Q: The target is 5-carboxymethyl-2-hydroxymuconate Delta-isomerase from Flavobacterium: MPHFIIDCSENVIRLKSADDIMQDVFNAALSTGLFDEAEIKVRINPFSYYNNGNSIKDFIHVFAYIMEGRNVEQKANLSKVIVSKLNRVLPEVPVISINIKDFEKASYFNKTMI

The starting nanobody, numbered sequentially along its chain, is: QVQLVESGGGLVQAGGSLRLACIASGRTPSRKAMAWFRQAPGKEREFVAAISWSSGSTYYGESVKGRFTISRDNAKNTVYLQMNRLKPEDTAVYFCAADLNHDFGAIGDRSYDFWGQGTQVTVSS

Predicted starting complex, target first:
């Protein structure tokens, strides 16, 4: 069920297409072996208006929402692999970051559970 | 409800091989993953291996990588654990588990909804 939500400055999708950036994040997540390919969900939000320390420097931030049950080492590797991939393909973006948030199993629900 | 029954445990010499099977029976709701865990006396339950029911993708614990192989037979509702080059530290009760609705790759035992009763594996020096 993992969701990877990419927030970025609008200029980022002019440097590299939104589709390609989403595919890069998808491939990086898949390479960890933590997820089935069909379960990985990626989407991107380009922002026209933002403030980064009183500047308009480019940024990418990935919100990674995954089901609980992975340890710190697995999550740290997921974070490193995604940020490293984005830095490799978009080295001109000065701010690239990610956070990982667990979904609680007991309160999670989706259509297949009906 | 789903019932999971393990078989294939026993006594084996170090360096030997053993194949465990886990058969699911009863009403089997949609499941995402099947896994093997093990527990030695006085230790916490340890993740061994998992397999995605739909894709067949596998994930292994570090202590068993390269020695153990998890596989499945969807038609027989069975998951297998082939254990090669067994060591005395592999001695444990081995449990089969099923996760119905979560991502493949979880290593925490609380991520799994159904459990078998376990089968003893003993590896002699």
């Amino acid at each position: 069920m993992p969701h990877f939500i990419i927030d970025c400055s609008e200029n980022v999708i002019r440097l590299k297409s939104a589709d390609d950036i989403m595919q890069d994040v998808f491939n990086a997540a898949l390479s960890t072996g933590l997820f089935d390919e069909a379960e990985i969900k990626v989407r991107i939000n380009p922002f026209s208006y933002y403030n980064n320390g009183n500047s308009i420097k480019d940024f990418i931030h990935v919100f990674a929402y995954i089901m609980e049950g992975r340890n710190v080492e697995q999550k740290a590797n997921l974070s490193k692999v995604i940020v490293s991939k984005l830095n490799r393909v978009l080295p001109e973006v000065p701010v690239i970051s990610i956070n990982i948030k667990d979904f609680e199993k007991a309160s999670y629900f989706n259509k297949t559970m009906i | 409800q789903v019932q999971l029954v393990e078989s294939g445990g026993g006594l084996v010499q170090a360096g030997g091989s053993l194949r465990l099977a886990c058969i699911a029976s009863g009403r089997t709701p949609s499941r995402k993953a099947m896994a093997w865990f093990r527990q030695a006396p006085g230790k916490e339950r340890e993740f061994v291996a998992a397999i995605s029911w739909s894709s067949g993708s596998t994930y292994y614990g570090e202590s068993v990588k390269g020695r153990f192989t998890i596989s499945r037979d969807n038609a027989k509702n069975t998951v297998y654990l082939q254990m090669n080059r067994l060591k005395p530290e592999d001695t444990a009760v081995y449990f089969c588990a099923a996760d119905l609705n979560h991502d493949f790759g979880a290593i925490g035992d609380r991520s799994y909804d159904f459990w078998g009763q376990g089968t003893q594996v003993t590896v002699s020096s």

A: All structures and binding effects here are model predictions, not experimental findings.

Q: Would a variant with Ala106Asp and Ile107Leu in the binder's CDR3 beat the starting baseline?

A: Probably not; it is predicted to fall far short. Ala106 rests on target Gly69, while Ile107 hydrogen-bonds to that glycine, backbone to backbone, and packs against target Asn71 and Gln74. The variant has no reliable pose. A new charge or different branching may disturb this close fit.

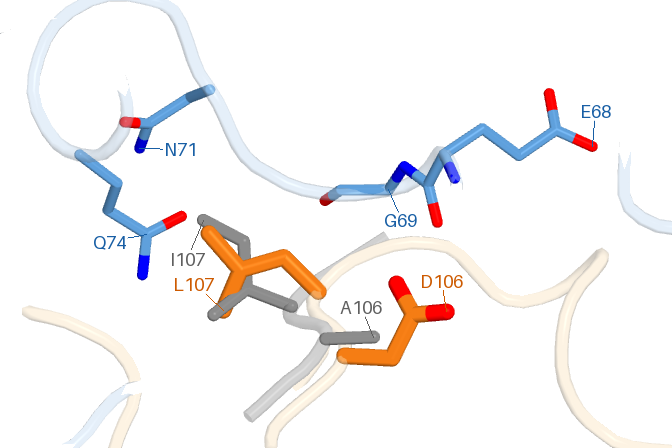
Ala106Asp and Ile107Leu near target Gly69, Asn71 and Gln74, with old side chains gray, new ones orange and target residues blue. In every panel, a dashed line is a polar contact in that particular model; the text follows the consensus of the predictions, so the two can differ.

Q: With Ser55Thr in CDR2 and Arg110Thr in CDR3, is the binder stronger or weaker?

A: Weaker, by prediction. Ser55 hydrogen-bonds to target Asp36, and Arg110 only grazes target Lys105. Threonine keeps a hydroxyl at 55, but its extra methyl might misalign it. With the variant's placement uncertain, either swap could be responsible.

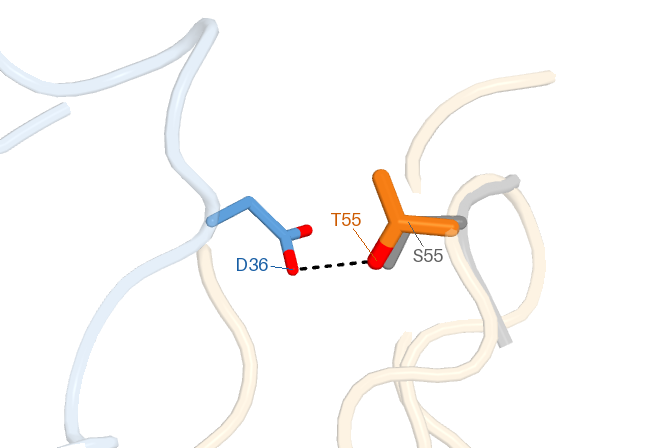
Ser55Thr beside target Asp36.

Q: Do Gly105Tyr and Ser111Pro, both in CDR3, reduce binding?

A: Yes, predicted binding drops sharply, and no convincing pose emerges. Gly105 lies just against target Leu34, Arg70 and Gln74, where a ring may not fit. Ser111 hydrogen-bonds through its backbone to target Lys105, and proline could bend that backbone away.

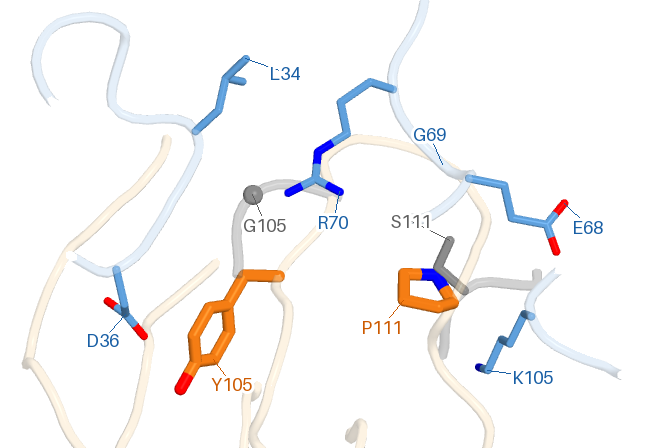
Gly105Tyr and Ser111Pro laid onto the baseline pose, near target Leu34, Arg70 and Lys105.

Q: Which way do the CDR3 swaps Asn101Val and Phe104Ile shift affinity?

A: Upward in the predictions, so this becomes the baseline. Asn101 packs on target Met113, whereas Val101 sits against target Met67, Lys105 and Tyr108, whose greasy portions plausibly suit a nonpolar side chain. Ile104 packs on target Phe35, giving up phenylalanine's contact with target Asp36 and backbone hydrogen bond to target Arg70. Nearby, binder His102 gains a hydrogen bond to the target's Glu68 backbone, while binder Asp103 loses its bond to target Met1. Neither swap can be credited alone.

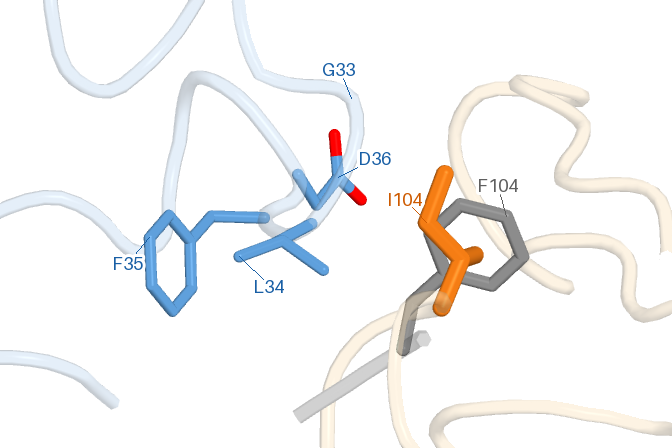
Phe104Ile beside target Leu34, Phe35 and Asp36.

Q: What do Asp103Gln and Gly108Glu, also in CDR3, do to complex formation?

A: They are predicted to favor it, and both join the baseline. Asp103 packs on target Phe35 and Asp36, and in the starting design lies near the like charge of target Glu39. Neutral Gln103 hydrogen-bonds to Glu39 and packs on target Met1 and Phe35, which may relieve repulsion. Glu108 keeps glycine's backbone bond to target Gly69 and adds packing there, so it may contribute too.

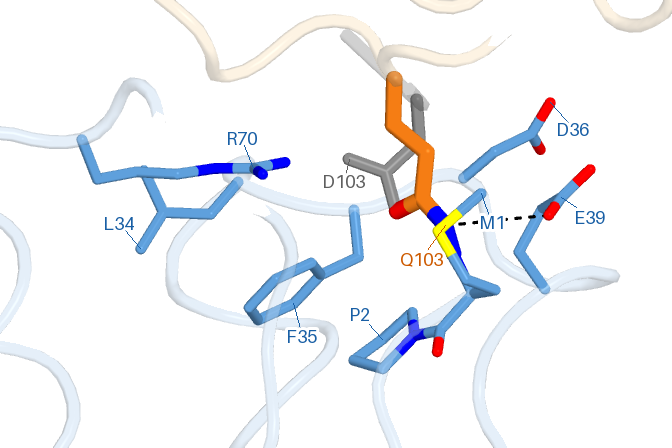
Asp103Gln among target Met1, Phe35, Asp36 and Glu39.

Q: Is a variant with His102Tyr and Tyr112Met in CDR3 worse at binding than the baseline?

A: Yes, it is predicted to be much worse, with no dependable pose. His102 nestles among target Met67, Glu68 and Lys105 and hydrogen-bonds to the Glu68 backbone, an arrangement the longer tyrosine may not reproduce. Tyr112 hardly reaches target Lys105, though it could support the binder's loop.

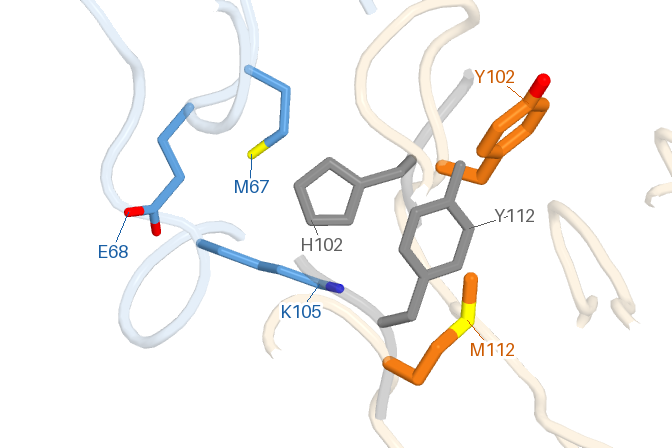
His102Tyr and Tyr112Met near target Met67, Glu68 and Lys105.

Q: Would a variant with Gly105Arg and Glu108Asp outdo the baseline?

A: Probably not; predicted binding is far weaker and the pose unresolved. Gly105 now makes backbone hydrogen bonds to target Leu34 and Gln74, a close approach that may leave no space for a side chain. The shorter Asp108 might also lose glutamate's packing on target Gly69.

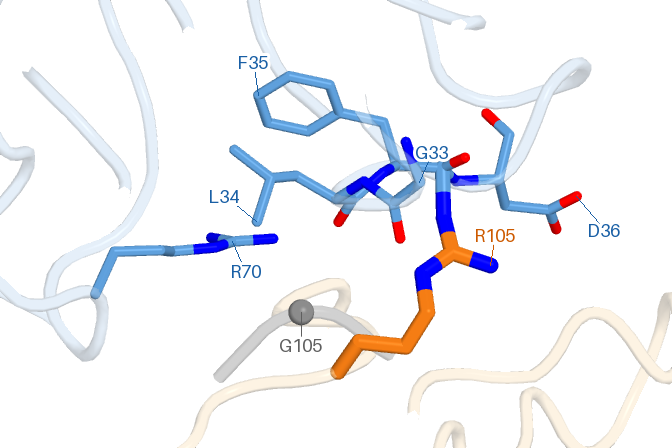
Gly105Arg beside target Leu34, Asp36 and Arg70.

Q: Do Tyr59Arg in CDR2 and Tyr112Ile make a stronger or weaker binder?

A: A much weaker one is predicted, without a settled pose. Tyr59 covers target Gly33 and Leu34 and hydrogen-bonds to target Gln74. Flexible, charged arginine probably substitutes poorly for that ring, although the loss of Tyr112, at the edge of target Lys105, could also matter.

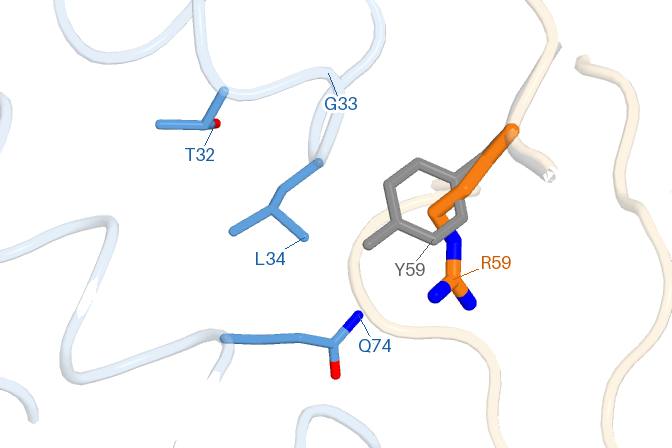
Tyr59Arg laid onto the baseline pose, near target Gly33, Leu34 and Gln74.

Q: Do Ser52Asn in CDR2 and Gln103Lys reduce binding?

A: Yes, greatly, in the predictions. Asn52 keeps serine's hydrogen bond to target Asp36, but binder Ser55 loses its own. Lys103 packs against target Asp36 and Glu39 without forming a salt bridge, and gives up glutamine's hydrogen bond to Glu39. Binder Lys32 also loses its salt bridge to that glutamate. Placing a positive charge near acids is apparently not enough.

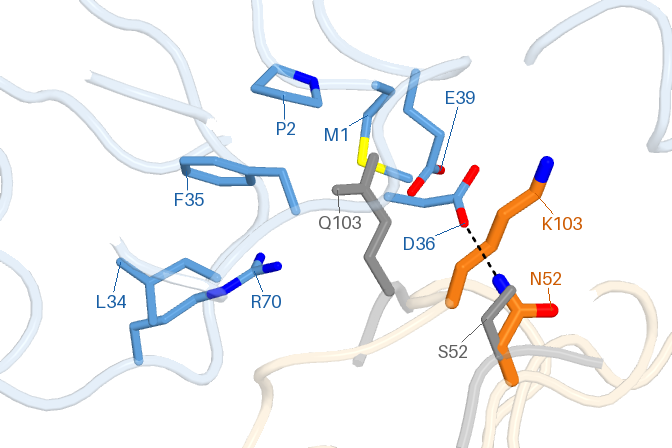
Ser52Asn and Gln103Lys near target Phe35, Asp36 and Glu39.

Q: In which direction do Ile104Tyr and Ser111Arg move affinity?

A: Steeply downward, as modelled, and the variant cannot be placed with confidence. Ile104 now only brushes target Gly33 and Leu34, so its contacts explain little. Arg111 would put a positive charge near target Lys105, which Ser111 holds through its backbone, and repulsion is one possible cause.

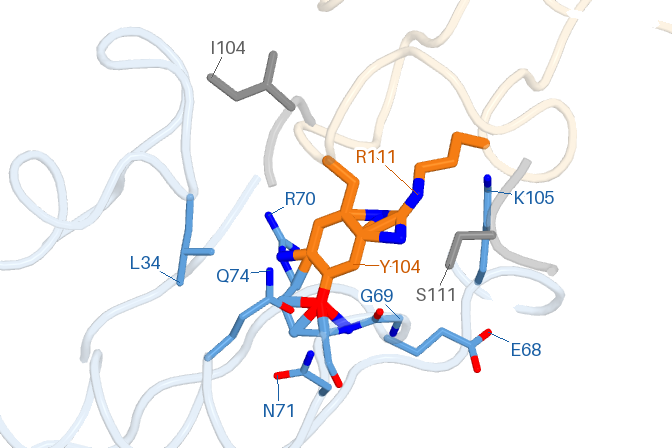
Ile104Tyr and Ser111Arg near target Leu34, Glu68 and Lys105.

Q: How do Pro29Ser in CDR1 and Ser111Thr affect complex formation?

A: It is predicted to be favored, and this variant becomes the baseline. Thr111 retains the backbone bond to target Lys105 and adds packing on target Glu68, plausibly through its methyl group. Neither residue at 29 makes steady target contact, though an indirect effect is possible. The gain comes despite binder Lys32 losing its salt bridge to target Glu39, and binder His102 its bond to Glu68.

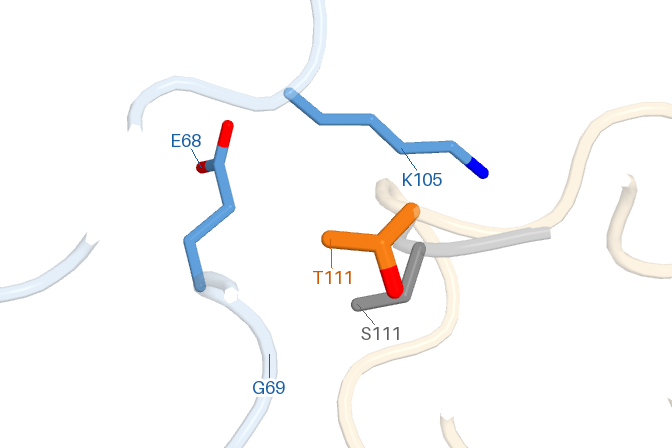
Ser111Thr beside target Glu68, Gly69 and Lys105.

Q: Is the variant with Val101Gly and Ile104Gln a worse binder than the baseline?

A: Yes, far worse by prediction, with no trustworthy pose. Glycine removes the side chain that packs on target Met67 and Lys105 and may loosen the loop. Glutamine makes position 104 polar where isoleucine skims the target from Gly33 to Asp36.

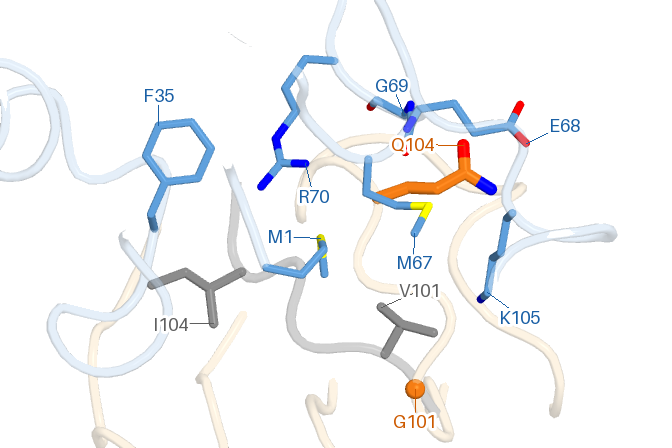
Val101Gly and Ile104Gln laid onto the baseline pose, near target Phe35, Met67 and Lys105.

Q: Would Tyr59Met with Asp113Tyr in CDR3 beat the baseline?

A: Probably not; the prediction is much poorer and the docking uncertain. Methionine lacks the hydroxyl that Tyr59 offers target Gln74, while tyrosine at 113 cannot replace aspartate's salt bridge to target Lys105. Either loss could be costly.

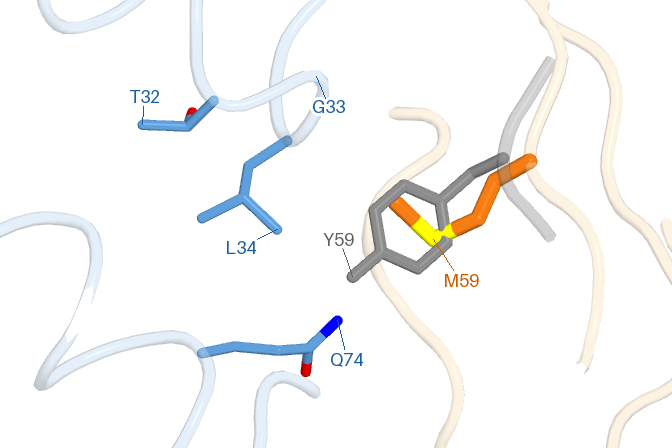
Tyr59Met beside target Gly33, Leu34 and Gln74.

Q: If Tyr59Arg is paired with Ile104Met, is binding stronger or weaker?

A: Far weaker in the model, which finds no firm pose. Methionine keeps position 104 nonpolar beside target Leu34 and Phe35, but the tyrosine on target Gly33 and Leu34 is gone again. Similar results with different partner swaps suggest that Tyr59 matters, without isolating it.

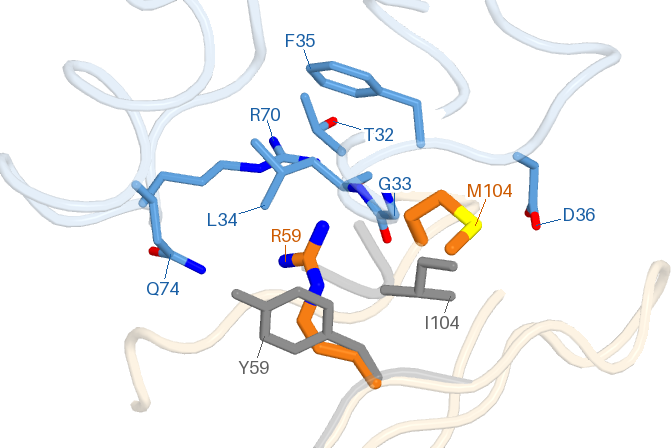
Tyr59Arg and Ile104Met laid onto the baseline pose, near target Gly33, Leu34, Phe35 and Gln74.

Q: Do the CDR3 swaps Asp99Glu and Val101Pro reduce binding?

A: No, predicted binding roughly holds, and the baseline stays. Glu99 loses aspartate's salt bridge to target Lys105, and Pro101 packs on target Met1 and Met113 in place of Met67 and Lys105. New hydrogen bonds may compensate, from the binder's Leu100 backbone to target Lys105 and from binder His102 to target Asp36.

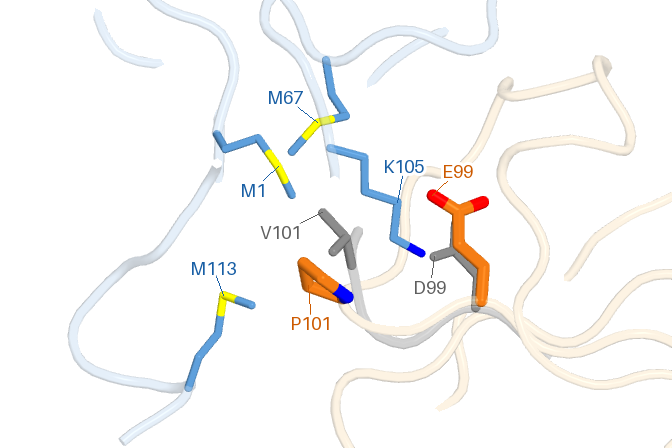
Asp99Glu and Val101Pro near target Met1, Met67, Lys105 and Met113.

Q: Which way does affinity go with Ile107Thr and Arg110Glu?

A: Downward; it is predicted to drop. Thr107 keeps the backbone bond to target Gly69 and gains a hydrogen bond to target Gln74, but loses packing on target Asn71. Arg110 forms a salt bridge with target Glu68 in this baseline, whereas Glu110 makes no lasting contact, perhaps repelled. Binder Gly105 also loses its backbone bond to target Leu34.

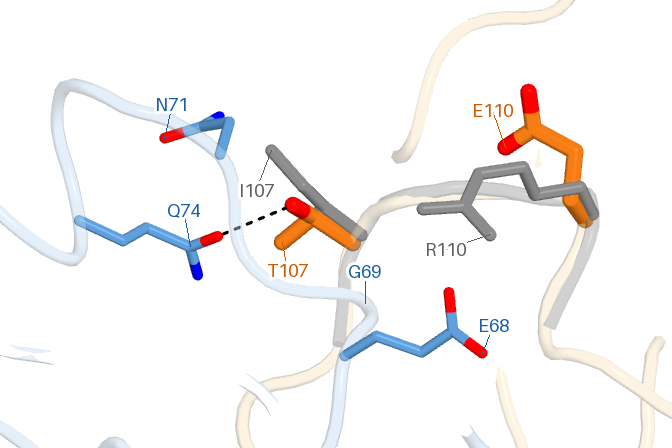
Ile107Thr and Arg110Glu near target Glu68, Gly69, Asn71 and Gln74.

Q: What do Val101Ile and Gly105Pro do to complex formation?

A: It is predicted to be strongly disfavored, with no credible pose. Isoleucine adds modest bulk against target Met67 and Lys105. Proline seems the likelier problem, since it restricts the backbone and lacks an amide hydrogen where Gly105 bonds to target Leu34 and Gln74.

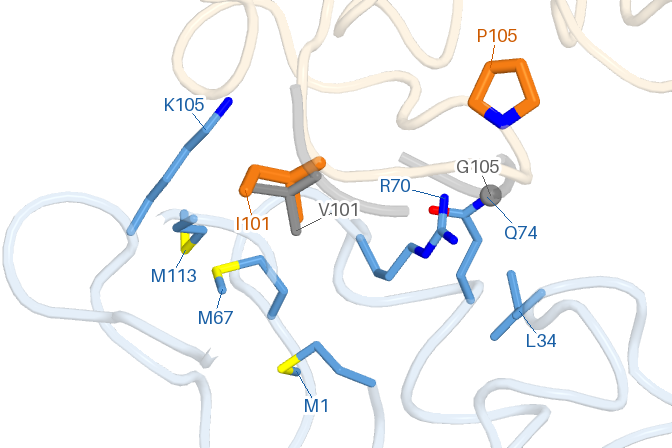
Val101Ile and Gly105Pro near target Leu34, Met67, Gln74 and Lys105.

Q: Which design comes out best overall?

A: The baseline carrying Pro29Ser, Asn101Val, Asp103Gln, Phe104Ile, Gly108Glu and Ser111Thr. It is predicted to bind far better than the start, with moderate confidence in its interface.

Its sequence is: QVQLVESGGGLVQAGGSLRLACIASGRTSSRKAMAWFRQAPGKEREFVAAISWSSGSTYYGESVKGRFTISRDNAKNTVYLQMNRLKPEDTAVYFCAADLVHQIGAIEDRTYDFWGQGTQVTVSS

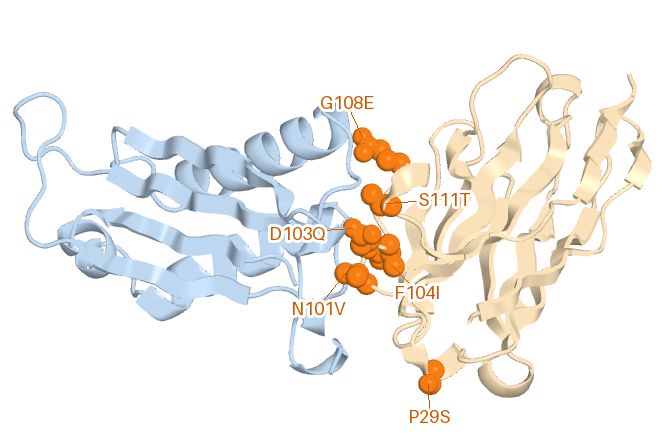
The final complex, with the target pale blue, the binder pale orange and side chains that differ from the start as orange spheres.

Q: What does this target want from a binder?

A: In CDR2, the predictions favor small hydroxyl side chains at 52, 55 and 57 around target Asp36, and Tyr59 over target Gly33 and Leu34. In CDR3, they favor a close backbone fit: Gly105 against target Leu34 and Gln74, then Ala106, Ile107 and Glu108 along target Gly69.

Around that, they favor compact nonpolar residues at 101 and 104, histidine at 102, and neutral glutamine at 103, which ends up with Val101 on target Met67. Asp99 and Asp113 pair with target Lys105, while Arg110 and Thr111 meet target Glu68.

Since the swaps come in pairs, the cautions are inferences. The predictions discourage replacing Gly105 or Tyr59, putting charge at 103 or 106, reversing the charge at 110, and placing proline or arginine at 111.